Side-chain substitutions in an antibody Fv against a Clostridium copper chaperone

The target is a copper chaperone from Clostridium: MRSVIKVLELKNASDVVTIKKAISNKTGVLAIQINIEKREINVVYDDYLLTINDMVDCIEDLGYSIL

The starting Fv, numbered sequentially along each chain, is: VH: EVQLVESGGGLVQPGGSLRLSCAASGFTFSDHFMNWVRQAPGKGLEWVGEIRNKDYDYTTHYAESVKGRFTISRDDSKNSLYLQMNSLKTEDTAVYYCARFTPFVFFHMPDPDETDPWGQGTTVTVSS VL: DIVMTQTPLSLSVTPGQPASISCKSSQSLAFDENSAFLNWVLQKPGQSPQRLIYELSKRDSGVPDRFSGSGSGTDFTLKISRVEAEDVGVYYCMQSVDLYTFGQGTKLEIK

Computed backbone of the complex, before any changes:
Amino acid sequence: MRSVIKVLELKNASDVVTIKKAISNKTGVLAIQINIEKREINVVYDDYLLTINDMVDCIEDLGYSIL
Amino acid sequence: EVQLVESGGGLVQPGGSLRLSCAASGFTFSDHFMNWVRQAPGKGLEWVGEIRNKDYDYTTHYAESVKGRFTISRDDSKNSLYLQMNSLKTEDTAVYYCARFTPFVFFHMPDPDETDPWGQGTTVTVSS
Amino acid sequence: DIVMTQTPLSLSVTPGQPASISCKSSQSLAFDENSAFLNWVLQKPGQSPQRLIYELSKRDSGVPDRFSGSGSGTDFTLKISRVEAEDVGVYYCMQSVDLYTFGQGTKLEIK
């Protein structure tokens, strides 16, 4: 399963590392790509193990606004 | 073909002003952040500043050495990047490059060849 | 601010011999265990700079496999397994963690 999560703002590499660490630690995440210019977090995951909402909640808890 | 072409360099006295331009082609200019980098004669590369795209309200960032004196702007309708240089000093003498740096694409997307294109540079000489 | 320190600043190499350029950062550039926000840029004589290596170890299109990048969070190395005449120029490391900072450059010459 592949999903794109769009956020209001990604400032720099610190945001990328923070989000990557949090999402990649979830069981079922296979790949992540973060594009600052597009404000997009692309996630490939096993949808038997987690949902898109699990990742959205994780990102919001870190303090990023989902669009 | 992706191209960046700088212009507007020249000779200027200390305390003077100069405006550089960079014409972009071959890519969707409005989607990208853009950068200026300079190189003093016989010296290394020094990052000058960045301007972000419309989604980030065209915010700018500057190296400390130019902060308050240089202003980066862009006109997406003209595919053009600008550097306004004020209160010029002799240490600002350099070749000025515009460049597109691609921030943070990590892992597992099949990518076409993605380059970080640089222009040919334009020379600014600040001398009495 | 992140400071990038290169050694050596100048390198003279017999063709066919290996070369190694070191780059150290004042702060971690790590993305994960195997990648970093570290790039290598080459400026050949009379030319504009061009990216050689990105994301620590990934070669740009057209870059020969004799070029390899490696390192850890603060210590990085560019290796050329067999230097050729076309490799002359100035090599810069560049961090992309917090804006951009270049190292001082390493001039590679052929002996």
């Amino acid at each position: 399963m592949r999903s794109v999560i769009k956020v209001l703002e990604l400032k720099n590499a610190s945001d990328v590392v923070t989000i990557k660490k949090a999402i990649s630690n979830k069981t079922g995440v296979l790949a992540i790509q973060i594009n600052i210019e597009k404000r997009e977090i692309n996630v490939v995951y096993d949808d038997y193990l987690l949902t898109i909402n699990d990742m959205v909640d994780c990102i919001e808890d870190l303090g990023y606004s989902i669009l | 073909e992706v191209q960046l072409v700088e212009s507007g360099g020249g000779l200027v006295q200390p305390g003077g002003s100069l405006r550089l331009s960079c014409a972009a082609s071959g890519f969707t200019f409005s989607d990208h952040f853009m950068n200026w980098v300079r190189q003093a004669p016989g010296k290394g590369l020094e990052w000058v500043g960045e301007i972000r795209n419309k989604d980030y309200d065209y915010t700018t960032h500057y190296a400390e050495s130019v902060k308050g004196r240089f202003t980066i702007s862009r006109d997406d309708s003209k595919n053009s990047l600008y550097l306004q240089m004020n209160s010029l000093k002799t240490e600002d003498t350099a070749v000025y490059y515009c460049a597109r740096f691609t921030p943070f694409v990590f892992f597992h997307m099949p990518d076409p060849d993605e380059t970080d294109p640089w222009g040919q540079g334009t020379t600014v000489t600040v001398s009495s | 601010d992140i400071v990038m320190t290169q050694t050596p600043l100048s390198l003279s190499v017999t063709p066919g011999q290996p070369a190694s350029i070191s780059c150290k950062s004042s702060q971690s550039l790590a993305f994960d265990e195997n990648s970093a926000f570290l790039n290598w840029v080459l400026q050949k004589p009379g030319q504009s700079p061009q990216r050689l290596i990105y994301e620590l170890s990934k070669r740009d299109s057209g870059v020969p496999d004799r070029f390899s990048g490696s390192g850890s969070g603060t210590d990085f190395t560019l290796k050329i397994s067999r230097v050729e005449a076309e490799d002359v120029g100035v090599y810069y490391c560049m961090q992309s963690v917090d804006l951009y900072t270049f190292g001082q450059g390493t001039k590679l010459e052929i002996k």

All structures and outcomes described here are computed predictions, and none has been tested in the laboratory.

H:N53D scores below the starting design (H: and L: mark the binder's heavy and light chains, and target residues have no prefix). In CDR-H2, H:N53 hydrogen bonds to the backbone of E37, whereas the mutant cannot be placed on the target with confidence. Aspartate has nearly the same shape but lacks the amide donor and brings a negative charge close to a glutamate, and either could explain the loss.

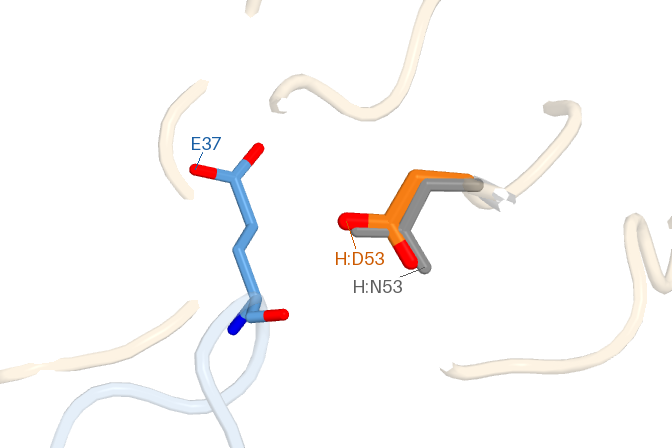
H:N53D laid onto the earlier design's pose near E37, with the old side chain gray, the new one orange and target residues blue. In every panel, a dashed line is a polar contact in that particular model; only those that persist from model to model count as bonds in the text.

H:R52K, also in CDR-H2, scores level with the start and is not kept. Arginine hydrogen bonds to the backbone of the target loop at L10 and K11 and rests against K11, while the shorter lysine only grazes K11. A backbone hydrogen bond between L:V97 and A13 also disappears, so these bonds seem to count for little.

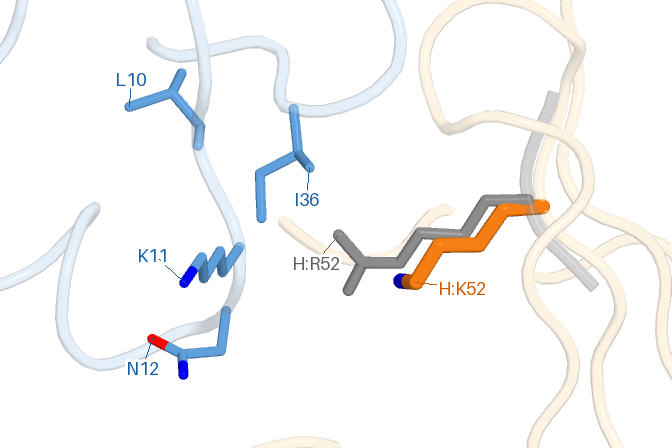
H:R52K with target residues L10, K11, N12 and I36.

In CDR-L1, L:D32W brings a predicted loss. The aspartate forms a salt bridge with K20 on a target helix, and with tryptophan the prediction settles on no reliable arrangement. The missing charge pair is a plausible cause, although this mutant cannot separate it from the added bulk of the indole.

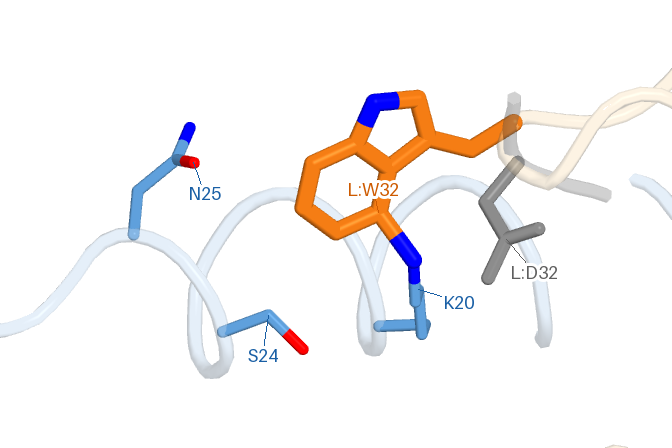
L:D32W with target residues K20, S24 and N25.

H:R52Q makes no appreciable difference, and the start remains the best design so far. Glutamine can form hydrogen bonds, yet it finds no lasting contact to replace those of arginine with L10 and K11. The positive charge at this position therefore appears dispensable.

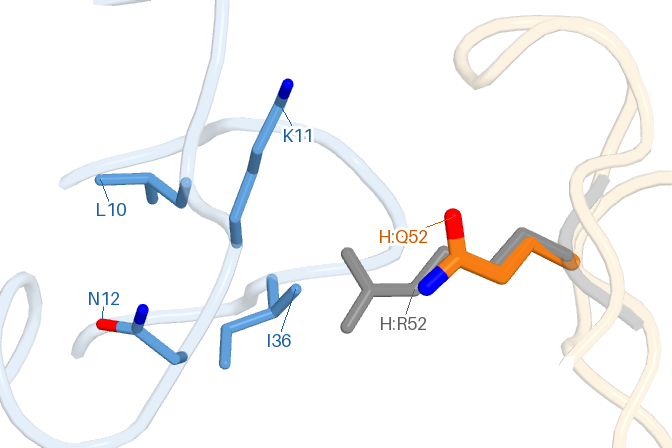
H:R52Q beside target residues L10, K11, N12 and I36.

H:H108W, in CDR-H3, comes out even with the start and is not carried forward. Histidine touches only A31, while tryptophan spreads over the target's strands at A31, I32, Q33, N42 and V44. There is evidently room for a large ring, but covering more surface does not by itself improve a design.

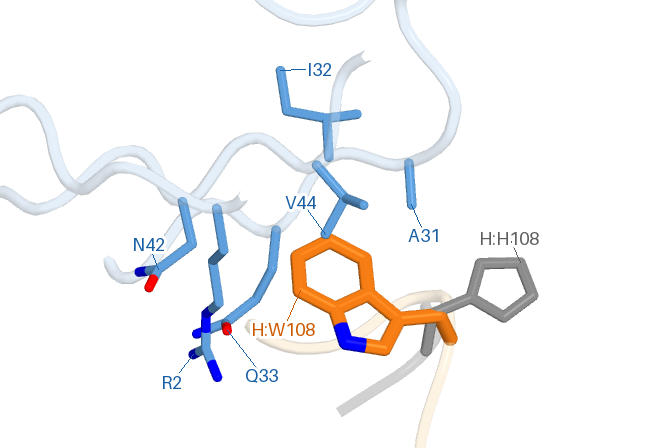
H:H108W with target residues A31, I32, Q33, N42 and V44.

With H:N53S, the modelled interface deteriorates. Where asparagine bonds to the E37 backbone, serine leaves the placement of the binder uncertain. Serine is neutral, so charge repulsion cannot explain both losses at this position. A more likely shared cause is that the bond needs both the reach and the donor group of asparagine.

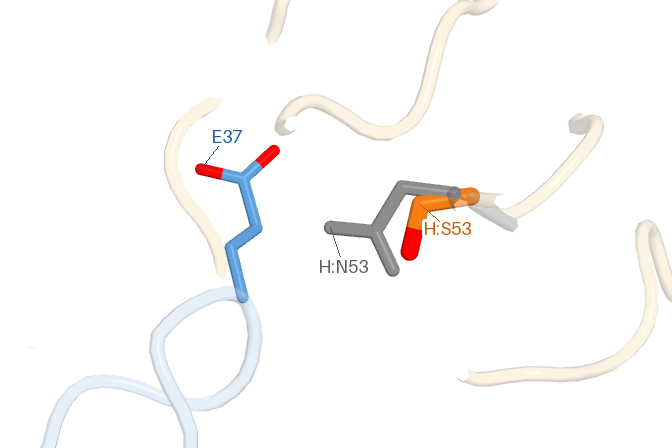
H:N53S beside target residue E37.

The CDR-H1 mutant H:H32N comes out behind in the prediction. Histidine both lies against E37 and hydrogen bonds to it, and the mutant yields no dependable model of the complex. Asparagine offers similar polar groups but probably cannot match the ring's reach and flat surface.

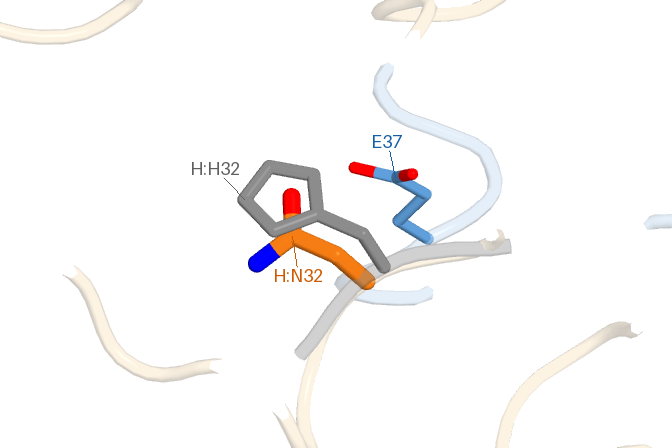
H:H32N beside target residue E37.

H:R52E scores about the same as the start. Glutamate gives up the arginine's hold on L10 and K11 and makes no consistent contact of its own, while the rest of the interface is undisturbed. That even a reversed charge is tolerated suggests that electrostatics matter little here.

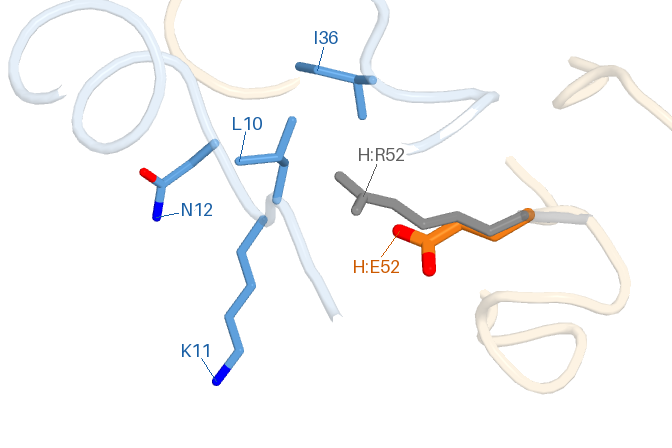
H:R52E with target residues L10, K11, N12 and I36.

H:R52L leaves the outcome essentially unchanged, so arginine stays. Leucine's side chain cannot hydrogen bond to the L10 and K11 backbone and does not stay in touch with the target. Basic, acidic, neutral polar and hydrophobic residues all fare alike here, a reminder that a well-connected side chain can still be replaceable.

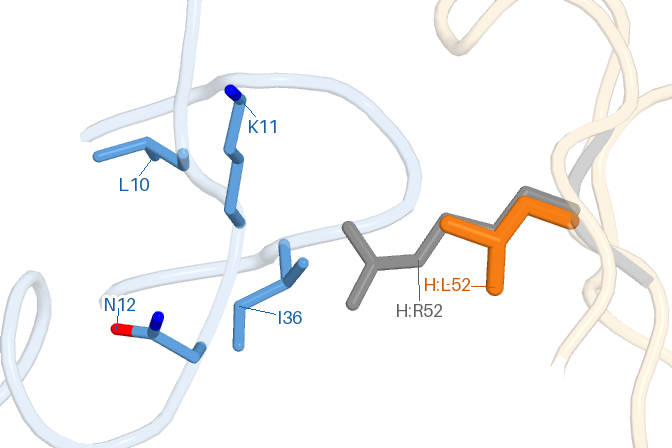
H:R52L near target residues L10, K11, N12 and I36.

L:F37Y, in CDR-L1, gives neither a predicted gain nor a loss, and phenylalanine is retained. The original ring sits on a hydrophobic helical patch formed by A13, V16 and V17. Tyrosine keeps A13 and V17 but loses V16, as does the nearby L:F31. The hydroxyl seems to be accommodated without adding anything useful.

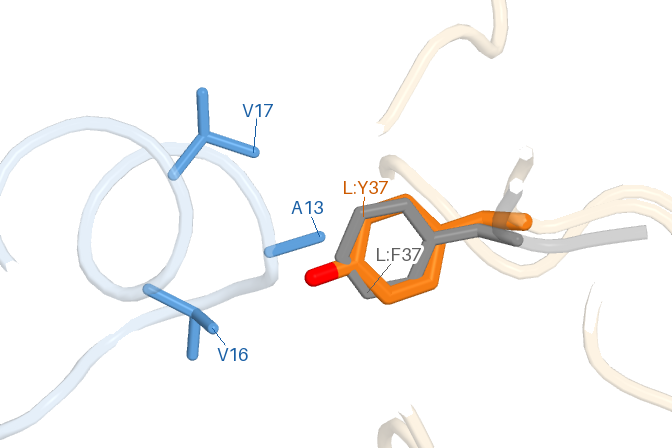
L:F37Y with target residues A13, V16 and V17.

H:Y56H, in CDR-H2, scores above the start and becomes the best design so far. Tyrosine lies against E9, L10, I36 and R39 and hydrogen bonds to the backbones of L10 and I36. Histidine keeps the I36 bond, rests against K11 and R39, and adds a hydrogen bond to R39. Elsewhere, H:R52 gains a bond to N12 and L:F31 reaches V17, while L:V97 loses its bond to A13. The smaller polar ring may simply fit better beside R39.

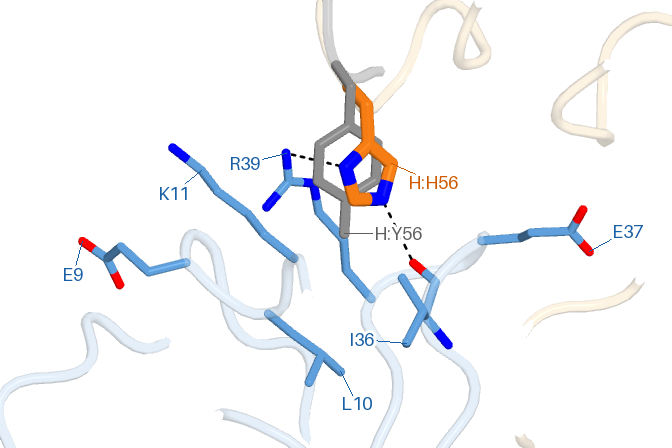
H:Y56H among target residues E9, L10, K11, I36, E37 and R39.

Added to the design carrying H:Y56H, H:D55R produces a predicted loss. The CDR-H2 aspartate forms a salt bridge with R39 and also bonds to it through its own backbone. Arginine keeps the backbone bond and picks up contacts with K38 and the E37 backbone, but the salt bridge goes, as does the bond from H:R52 to N12. Placing a positive charge beside K38 and R39 probably costs more than the new contacts return.

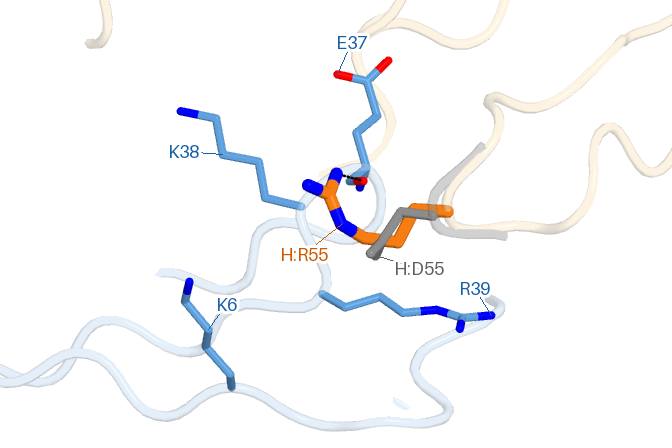
H:D55R with target residues K6, E37, K38 and R39.

L:F37L scores below the best design so far. In this background phenylalanine covers A13 and V17, whereas leucine merely brushes A13. A new backbone hydrogen bond between H:H108 and I32 does not make up the difference. Since tyrosine is tolerated and leucine is not, the helical patch seems to need the reach and broad face of an aromatic ring.

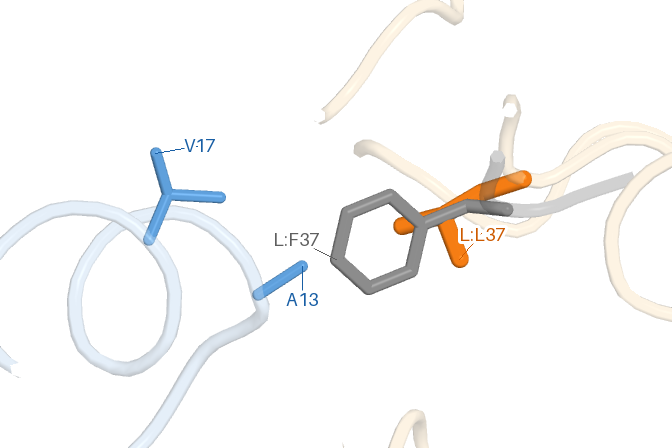
L:F37L beside target residues A13 and V17.

With H:F104T in CDR-H3, the modelled interface improves, and the substitution is carried forward with H:Y56H. Before the change, phenylalanine makes only glancing contact with V16, I34 and I36. Threonine settles against Q33 and N35 and hydrogen bonds to N35, so a small polar side chain plausibly suits this polar face of the strand. The surroundings shift too: H:F107 gains V16 and I34, L:F37 regains V16, and L:F31 loses its packing against V16 and V17. Part of the benefit may come from this rearrangement.

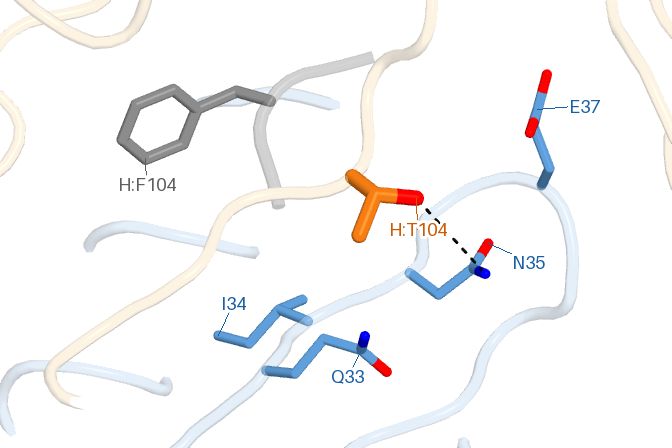
H:F104T with the old binder laid onto the new pose, showing target residues Q33, I34, N35 and E37.

L:F31L, in CDR-L1, comes out ahead of that double mutant in the prediction and is kept. Phenylalanine by now only skims V17, while leucine sits firmly against it. The smaller branched side chain may fit the helix surface more easily. However, H:F107 loses its contacts with V16 and I34, so the contacts explain the gain only in part.

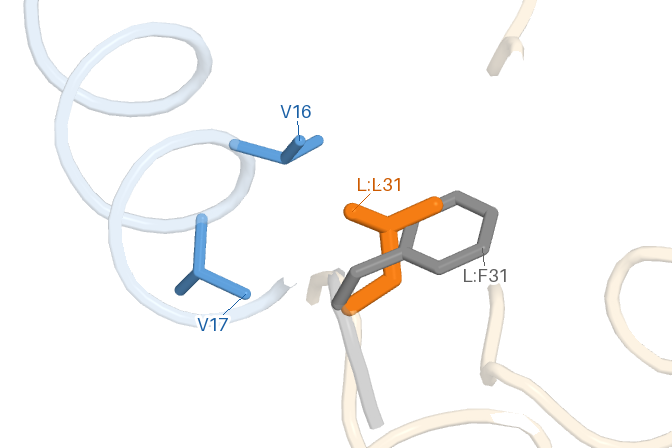
L:F31L beside target residues V16 and V17.

H:D55F scores on a par with the best design so far and is not adopted. Phenylalanine keeps the backbone hydrogen bond to R39 but gives up the salt bridge, and H:H56 loses contact with E37. The salt bridge thus appears dispensable, which supports the inference that H:D55R suffers mainly from its positive charge.

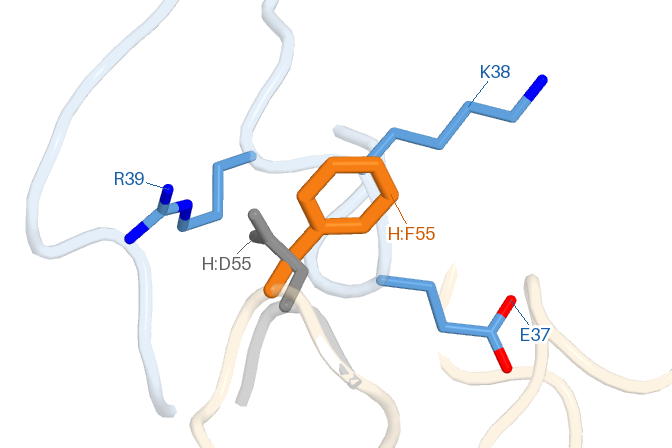
H:D55F with target residues E37, K38 and R39.

The best design overall combines H:Y56H, H:F104T and L:F31L. It scores far above the start, and its interface is predicted with confidence.

Its sequence is: VH: EVQLVESGGGLVQPGGSLRLSCAASGFTFSDHFMNWVRQAPGKGLEWVGEIRNKDHDYTTHYAESVKGRFTISRDDSKNSLYLQMNSLKTEDTAVYYCARFTPTVFFHMPDPDETDPWGQGTTVTVSS VL: DIVMTQTPLSLSVTPGQPASISCKSSQSLALDENSAFLNWVLQKPGQSPQRLIYELSKRDSGVPDRFSGSGSGTDFTLKISRVEAEDVGVYYCMQSVDLYTFGQGTKLEIK

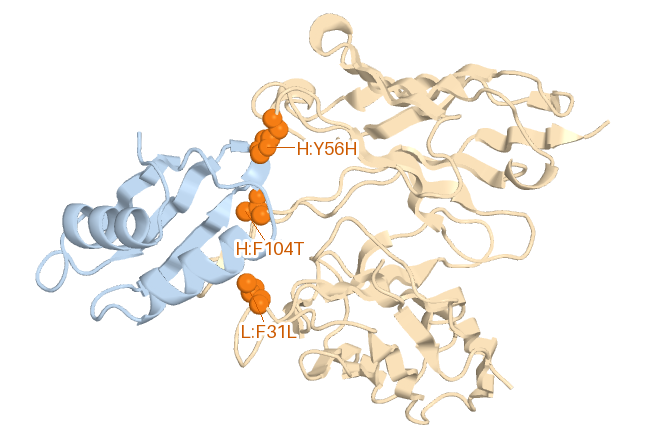
The whole final complex, with the target pale blue, the binder pale orange and the side chains of H:Y56H, H:F104T and L:F31L as orange spheres.

The predictions favor a binder that meets the target's I36 to R39 stretch with well-placed polar groups: histidine at H:32 for E37, asparagine at H:53 for the E37 backbone, and histidine rather than tyrosine at H:56 for I36 and R39. H:F33 and H:P103 add packing there, though neither is varied. Along the strand from A31 to N35, the predictions prefer a small polar threonine to phenylalanine at H:104, with H:V105 and H:F107 forming backbone hydrogen bonds to I34 and I32. On the helix from A13 to K20, they favor an aromatic ring at L:37, leucine at L:31 in the H:T104 background, and aspartate at L:32 opposite K20.

The changes they disfavor are a positive charge at H:55, leucine at L:37, tryptophan at L:32, and even the conservative-looking replacements tried at H:32 and H:53. H:52 accepts widely different side chains, H:108 accepts tryptophan and H:55 accepts phenylalanine, but none of these brings a predicted gain.